The surface that this binder covers is a helical face and its flanking loops, where exposed aliphatic side chains lie among glutamines and charged residues. It belongs to a cullin neddylation domain-containing protein from Mucorales, and the sequence shown may be just one domain of that protein.

Target sequence: MYNHDFESADAHIWMNTEKLNEAIENNAAIDSTVLISRDQQVDAAIVRILKAKQSLSHGALLGEVTRQIRFPLTAPEVKQRIELLIEKEYIERTEDDGYRYT

The starting design, a 72-residue minibinder: SNELSEIPIDIYSDALKLMADDLFSKANKNASLEEIISFLKKVFNFSKKLSPKKRTDFLTDIAKIIIKRMSQ

Co-folded model of the target and the binder:
Amino acid sequence: MYNHDFESADAHIWMNTEKLNEAIENNAAIDSTVLISRDQQVDAAIVRILKAKQSLSHGALLGEVTRQIRFPLTAPEVKQRIELLIEKEYIERTEDDGYRYT
Amino acid sequence: SNELSEIPIDIYSDALKLMADDLFSKANKNASLEEIISFLKKVFNFSKKLSPKKRTDFLTDIAKIIIKRMSQ
């Protein structure tokens, strides 16, 4: 059954959605940008660890992050990510020189 | 070795959820179309590696994050 007004609006939405899907698939097949950056991986590890443990000292958090991350990672690099996550309010400092998930 | 193919699936999933939250947060309202497309490519390609149930759960979580941030 053909509804002129309904089909026209739906066709426009459908075409825009399909065009976006095609652009995503074509670029994904060619482009290796599907990989996430090392900084994003470290951020995710920190947040996941603190969600699970509620809070940890700096040393304990550093130990857990370096155990889970499979690439070279220095203590200053981890500290930098922690400070950025605090600034973005994903985690917060505790009084015991540690961190907690907000 | 720094090969990203060795990243645990759960860390990759959590990283994409954090990226969604950050990209669509109030503080990053100036995301370009190119940034959004790049993010959606990562979400789509990662989801292909998941079982159907995990894919549905993951995409639902991403959508919930985006909707929550855009409603602020």

All structures and outcomes described here are computed, and none comes from an experiment.

The binder's first helix makes most of the initial contacts. Its Tyr12, Ala15 and Leu16 gather around target Ile36, and its Leu18 rests on target Asp43 and Tyr90. Binder Asp10 and Asp14 form salt bridges with target Arg48, as binder Asp22 does with target Lys88. Each variant is built on and compared with the best design so far, called the template.

Leu4Ala produces equivalent predicted binding. This binder loop position has no steady target contact with either side chain. The pose shifts, adding packing from binder Asp10 and Asp14 to target Arg48 and from binder Tyr12 to target Thr33, but these contacts bring no evident benefit, and the template keeps its leucine.

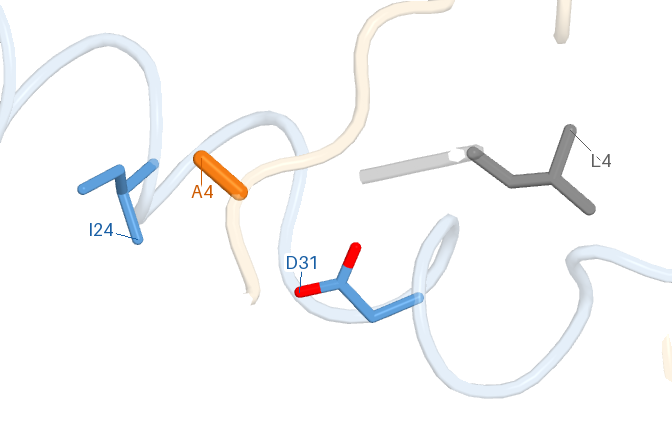
Leu4Ala near target Ile24 and Asp31, with the old binder laid onto the new pose; in all close-ups the old side chain is gray, the new one orange and target residues blue. Only one of the repeated predictions is pictured each time, with dashes for its possible hydrogen bonds; the discussion ignores those that don't recur across predictions.

For Asp10Pro, the predicted effect on binding is strongly unfavorable. The template's aspartate pairs with target Arg48, whereas the variant has no reliable placement on the target. Proline removes the negative charge and also lacks the backbone NH that a helix uses for hydrogen bonding, so either a lost salt bridge or a distorted first helix could be responsible.

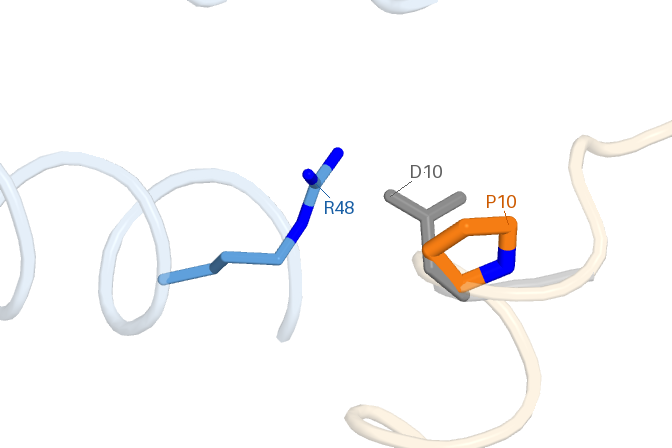
Asp10Pro beside target Arg48, with the variant laid onto the template's pose.

Against the template, Tyr12Arg is predicted to lose on binding. The tyrosine lies against target Ile36, and with arginine the complex cannot be modelled with confidence. A flexible, charged side chain is probably a poor substitute for an aromatic ring on this nonpolar surface.

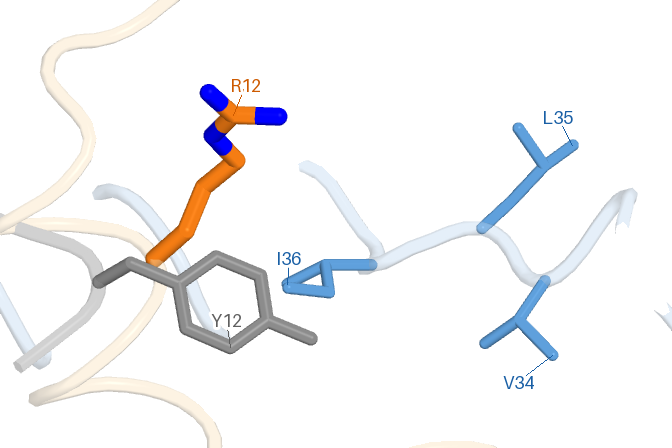
Tyr12Arg with target Val34, Leu35 and Ile36.

Leu16Phe is predicted to bind better than the template. Both side chains contact target Ile36, but the pose adjusts so that the binder's second helix gains two interactions: Phe46 packs against target Val34, and Lys49 forms a salt bridge with target Asp31. The larger ring may seat the binder more snugly on this hydrophobic loop. This variant becomes the template.

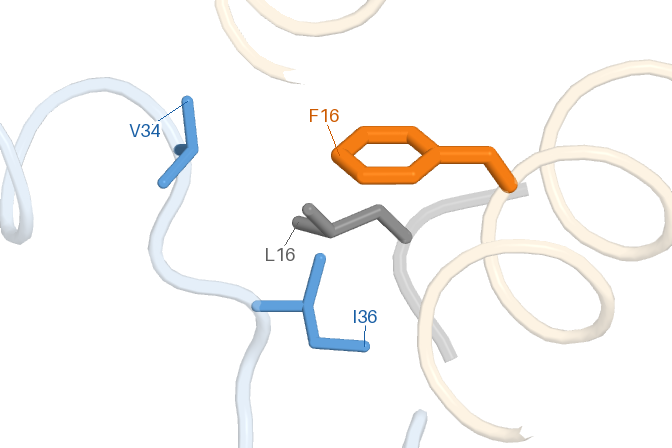
Leu16Phe with target Val34 and Ile36.

Lys42Asn/Lys49Trp seems to diminish predicted affinity sharply. In the template, binder Lys42 only grazes target Thr33, Val34 and Leu35, while Lys49 pairs with target Asp31 and leans on Val34. The variant yields no dependable pose. Two positive charges disappear and a bulky indole arrives, but the shares of the two replacements cannot be separated.

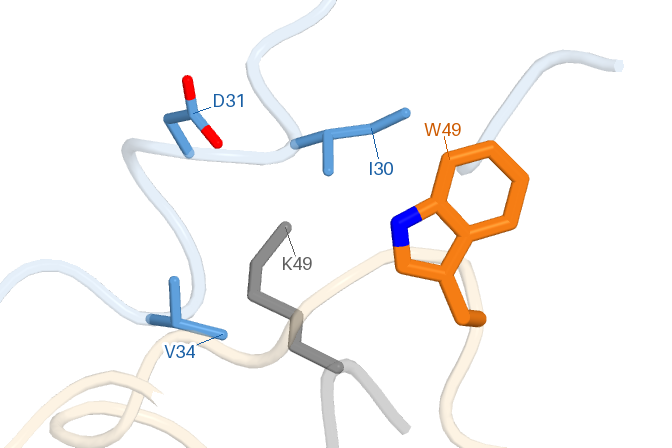
Lys49Trp near target Ile30, Asp31 and Val34, with the variant laid onto the template's pose.

After Met19Ser, the binder is expected to show a loss in affinity. Methionine packs against target Gln40, and serine hydrogen-bonds to it instead. As the pose moves, binder Ala15 settles against target Ile36, but binder Phe46 leaves target Val34. The new hydrogen bond, which must compete with water, apparently does not repay the lost packing.

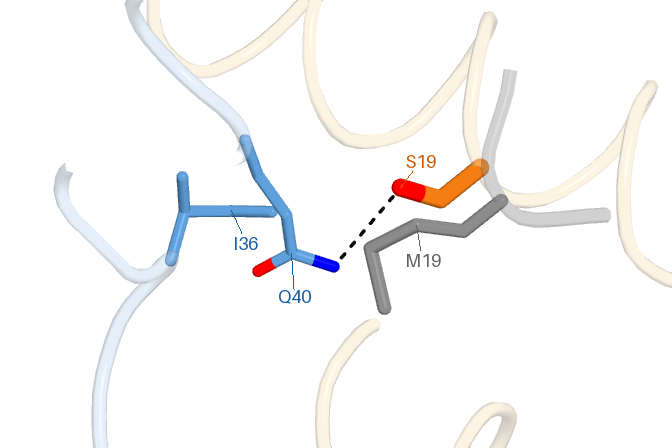
Met19Ser with target Ile36 and Gln40.

Leu18Thr/Lys49Asn produces much looser predicted binding, with no well-defined complex. The replacements shorten the leucine that lies on target Asp43 and Tyr90 and remove the lysine that reaches target Asp31 and Val34. Threonine, being polar and β-branched, is a poor mimic of a helical leucine, although the pair does not reveal which change matters more.

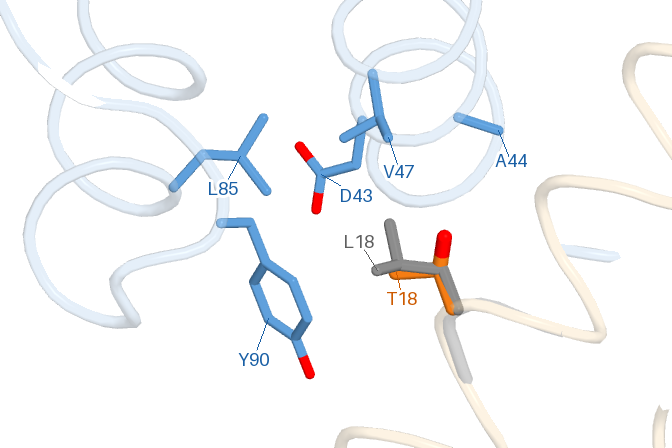
Leu18Thr near target Asp43, Ala44, Val47 and Tyr90, with the variant laid onto the template's pose.

The computed verdict on Ala15Gly/Asn45Asp is unfavorable. Binder position 15 brushes target Ile36, Gln40 and Ala44 both before and after, while position 45 gives up its faint contact with target Thr33 and Val34. In the shifted pose, binder Phe46 and Lys49 lose their holds on target Val34 and Asp31. Glycine may loosen the first helix, or the new carboxylate may be unwelcome beside the target loop.

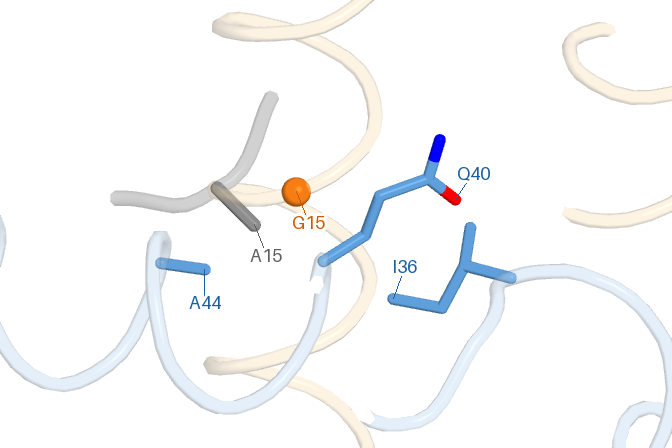
Ala15Gly with target Ile36, Gln40 and Ala44.

Lys49Arg likely ties with the template in predicted binding. Lysine's contacts with target Asp31 and Val34 give way, in a shifted pose, to packing on target Ala29 and a hydrogen bond to its backbone. The exchange suggests that this loop offers more than one adequate foothold. The template is unchanged.

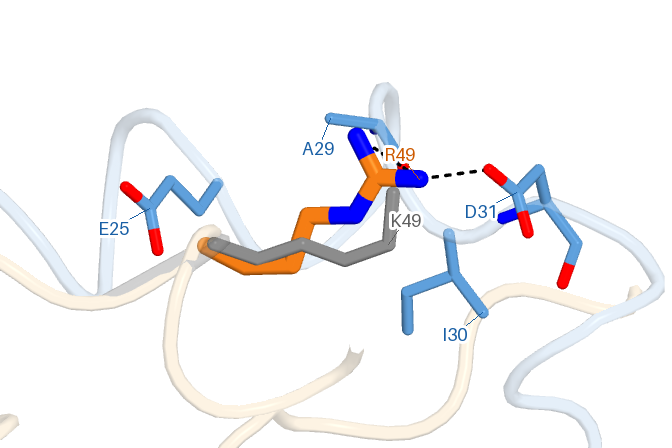
Lys49Arg near target Ala29, Ile30 and Asp31, with the old binder laid onto the new pose.

Ser1Ala/Leu18Tyr binds worse than the template in the model. Binder position 1 has no steady target contact in either form. Tyr18 keeps leucine's partners, adds target Ala44 and Leu85, and hydrogen-bonds to target Asp43. The binder moves, however, and although its Ala15 and Phe44 gain packing, its Asp10, Ile11 and Phe46 lose contacts with target Arg48, Gln41 and Val34, respectively. The larger side chain plausibly improves its own surroundings at the expense of the overall fit.

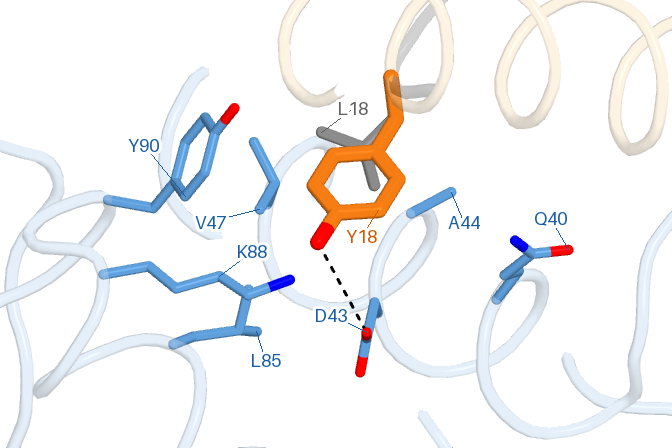
Leu18Tyr among target Asp43, Ala44, Leu85 and Tyr90, with the old binder laid onto the new pose.

Glu3Asp/Asp22Phe appears to reduce predicted affinity greatly, and the variant cannot be placed with confidence. Binder Glu3 has no steady partner on the target, whereas Asp22 packs against target Lys88 and forms a salt bridge with it. Trading that carboxylate for a neutral ring is the likelier cause, though it is not tested alone.

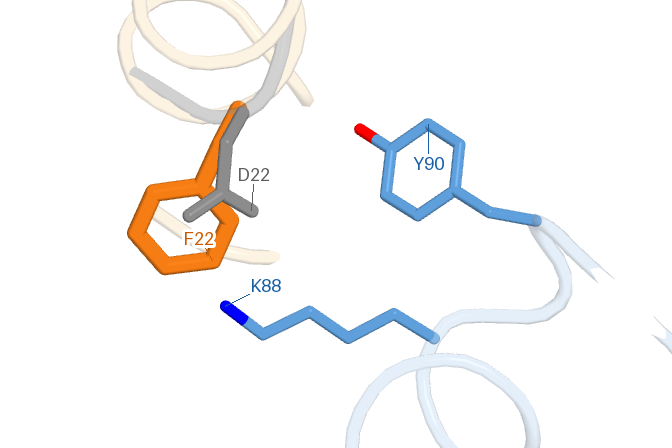
Asp22Phe near target Lys88 and Tyr90, with the variant laid onto the template's pose.

With Asp14Glu/Asp21Ile, the binder shows a predicted loss in affinity. The longer Glu14 packs along target Ala44, Val47 and Arg48, but its salt bridge moves from Arg48 to Lys51. Ile21 still touches target Tyr90 but cannot make aspartate's hydrogen bond. Binder Leu18 slides from target Tyr90 to Val47, and binder Phe46 and Lys49 lose target Val34 and Asp31. The two short aspartates may help hold the helix in register, and preserving a charge evidently need not preserve its partner.

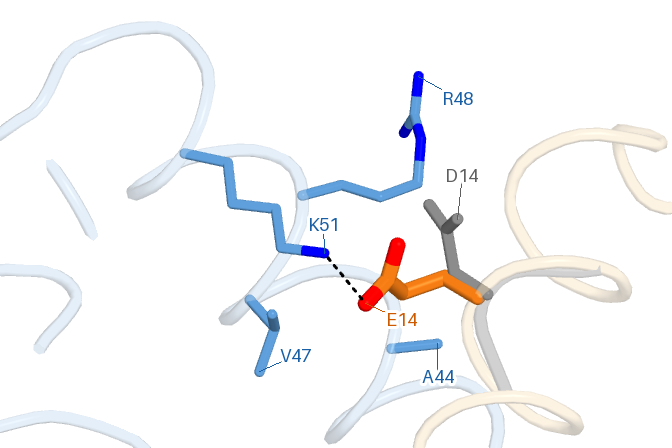
Asp14Glu with target Ala44, Val47, Arg48 and Lys51, with the old binder laid onto the new pose.

Leu18Met/Arg69Val produces far weaker computed binding. Methionine retains target Asp43 and Tyr90 and also reaches Ala44 and Val47. In the binder's third helix, valine drops the arginine's glancing contact with target Tyr90, and the shifted pose breaks the salt bridge from binder Lys49 to target Asp31. These modest differences do not readily explain so large a loss.

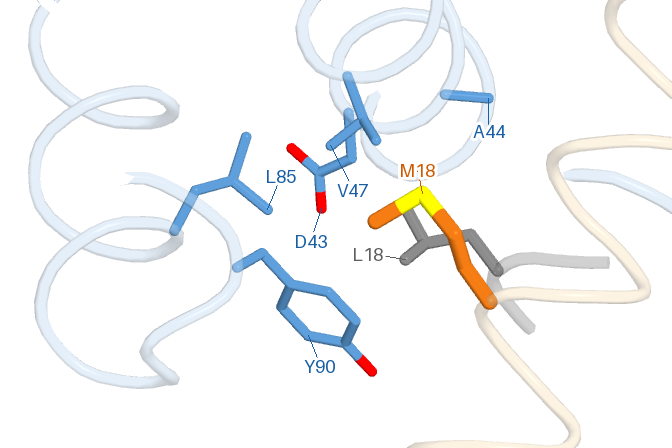
Leu18Met with target Asp43, Ala44, Val47 and Tyr90.

Tyr12Arg, now made in the template containing Phe16, is predicted to be strongly unfavorable. Here the tyrosine contacts both Ile36 and Gln41 of the target, and arginine again leaves the binder without a credible pose. The same direction of effect in two backgrounds supports a need for the ring's packing surface.

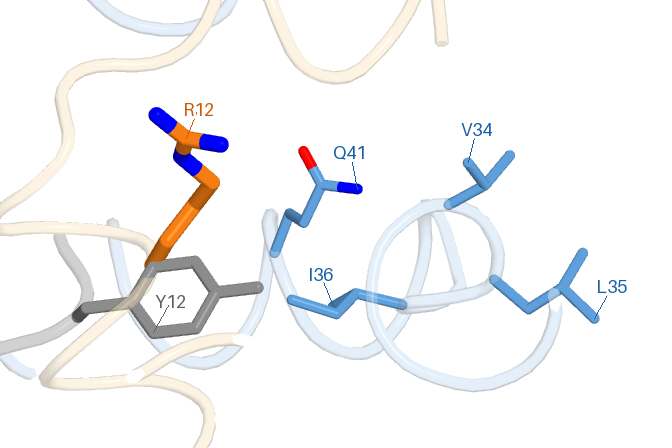
Tyr12Arg with target Val34, Leu35, Ile36 and Gln41.

Against the template, Pro8Val likely wins on predicted binding. Proline only skims target Arg70, and valine, in an adjusted pose, skims both Arg70 and Ile30. Such light contacts hardly account for the gain, and removing proline's backbone constraint may instead let the beginning of the helix settle differently. Val8 is carried forward.

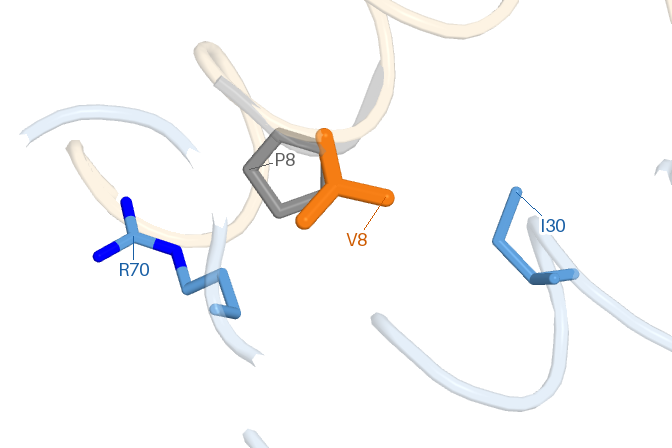
Pro8Val near target Ile30 and Arg70, with the old binder laid onto the new pose.

Val8Gln/Lys49Tyr is modelled to bind better than the template. The pose shifts, and glutamine reaches farther than valine, packing against target Arg70 and hydrogen-bonding to the backbone of target Gln68. Tyrosine gives up lysine's salt bridge with target Asp31 and lays its ring on target Val34. Both new interactions are chemically well matched, but neither replacement can be credited alone. Both enter the template.

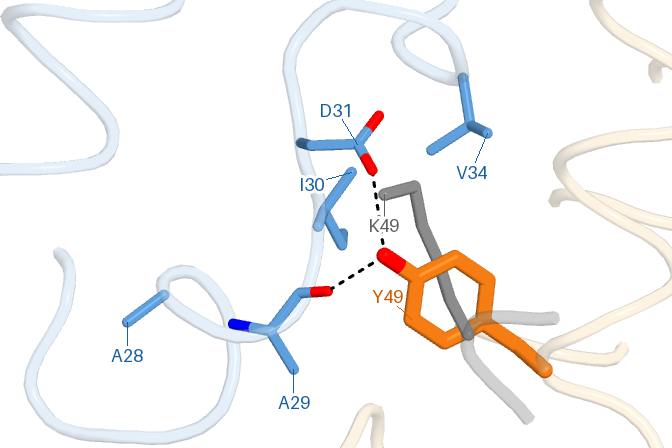
Lys49Tyr with target Ala29, Ile30, Asp31 and Val34.

Asn2Pro/Ile7Gln seems to lower predicted affinity. Binder Pro2 just reaches target Ile30, where asparagine has no steady contact, and Gln7 packs on target Gln68 as isoleucine does. The pose nevertheless changes: binder Gln8 loses its hydrogen bond to the backbone of target Gln68, and binder Met19 comes away from target Ile36. The cost thus seems to arise beyond the replaced side chains.

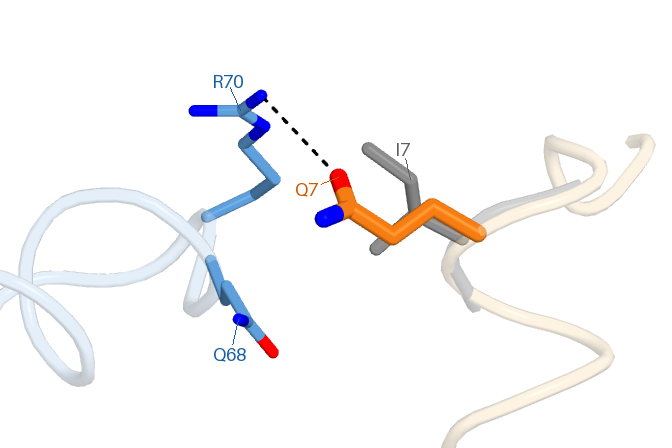
Ile7Gln near target Gln68 and Arg70, with the old binder laid onto the new pose.

After Ile7Gln alone, the binder is expected to lose affinity relative to the template. Isoleucine's packing against target Gln68 dwindles to a light touch, and binder Gln8 again loses its hydrogen bond as the pose shifts. The replacement is therefore enough to cause a loss without Asn2Pro. The branched, nonpolar isoleucine probably steadies this end of the helix and positions its neighbor.

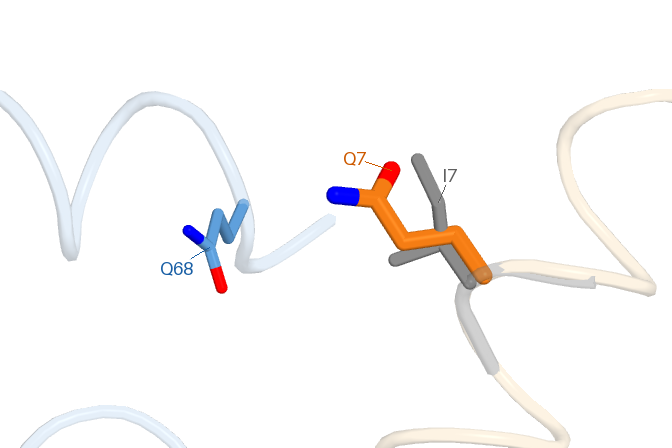
Ile7Gln beside target Gln68, with the old binder laid onto the new pose.

The best design overall is the Val8Gln/Lys49Tyr variant, which differs from the start by Pro8Gln/Leu16Phe/Lys49Tyr. It is predicted to bind far better than the starting design, with a confidently modelled interface.

Final sequence: SNELSEIQIDIYSDAFKLMADDLFSKANKNASLEEIISFLKKVFNFSKYLSPKKRTDFLTDIAKIIIKRMSQ

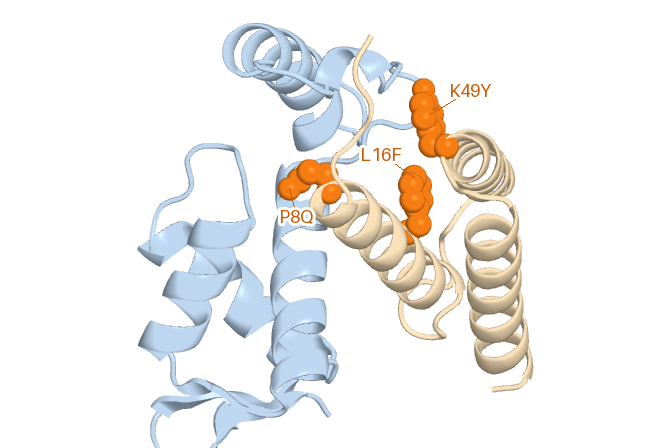
The whole final complex, with the target pale blue, the binder pale orange and the side chains that differ from the start as orange spheres.

For this target, the predictions favor broad nonpolar coverage of the loop carrying Val34 and Ile36. Binder Tyr12, Phe16 and Met19 cover Ile36, with the tyrosine and methionine also meeting target Gln41 and Gln40, while binder Phe46 and Tyr49 cover Val34. Position 49 has some latitude, since lysine and arginine perform alike and tyrosine belongs to an improved pair. Leucine remains the preferred choice at binder position 18, against target Asp43, Ala44, Val47 and Tyr90, although each alternative comes with a second replacement.

Around this packing, the models favor short acidic side chains: binder Asp10 and Asp14 facing target Arg48, Asp21 hydrogen-bonded to target Tyr90, and Asp22 paired with target Lys88. Near target Gln68 and Arg70, they favor a nonpolar Ile7 beside a residue other than proline at position 8, where glutamine can reach the target backbone.

The predictions argue against proline at binder position 10, arginine at 12, serine at 19 and glutamine at 7. They also caution against adding contacts at one position if doing so moves the binder off its partners elsewhere.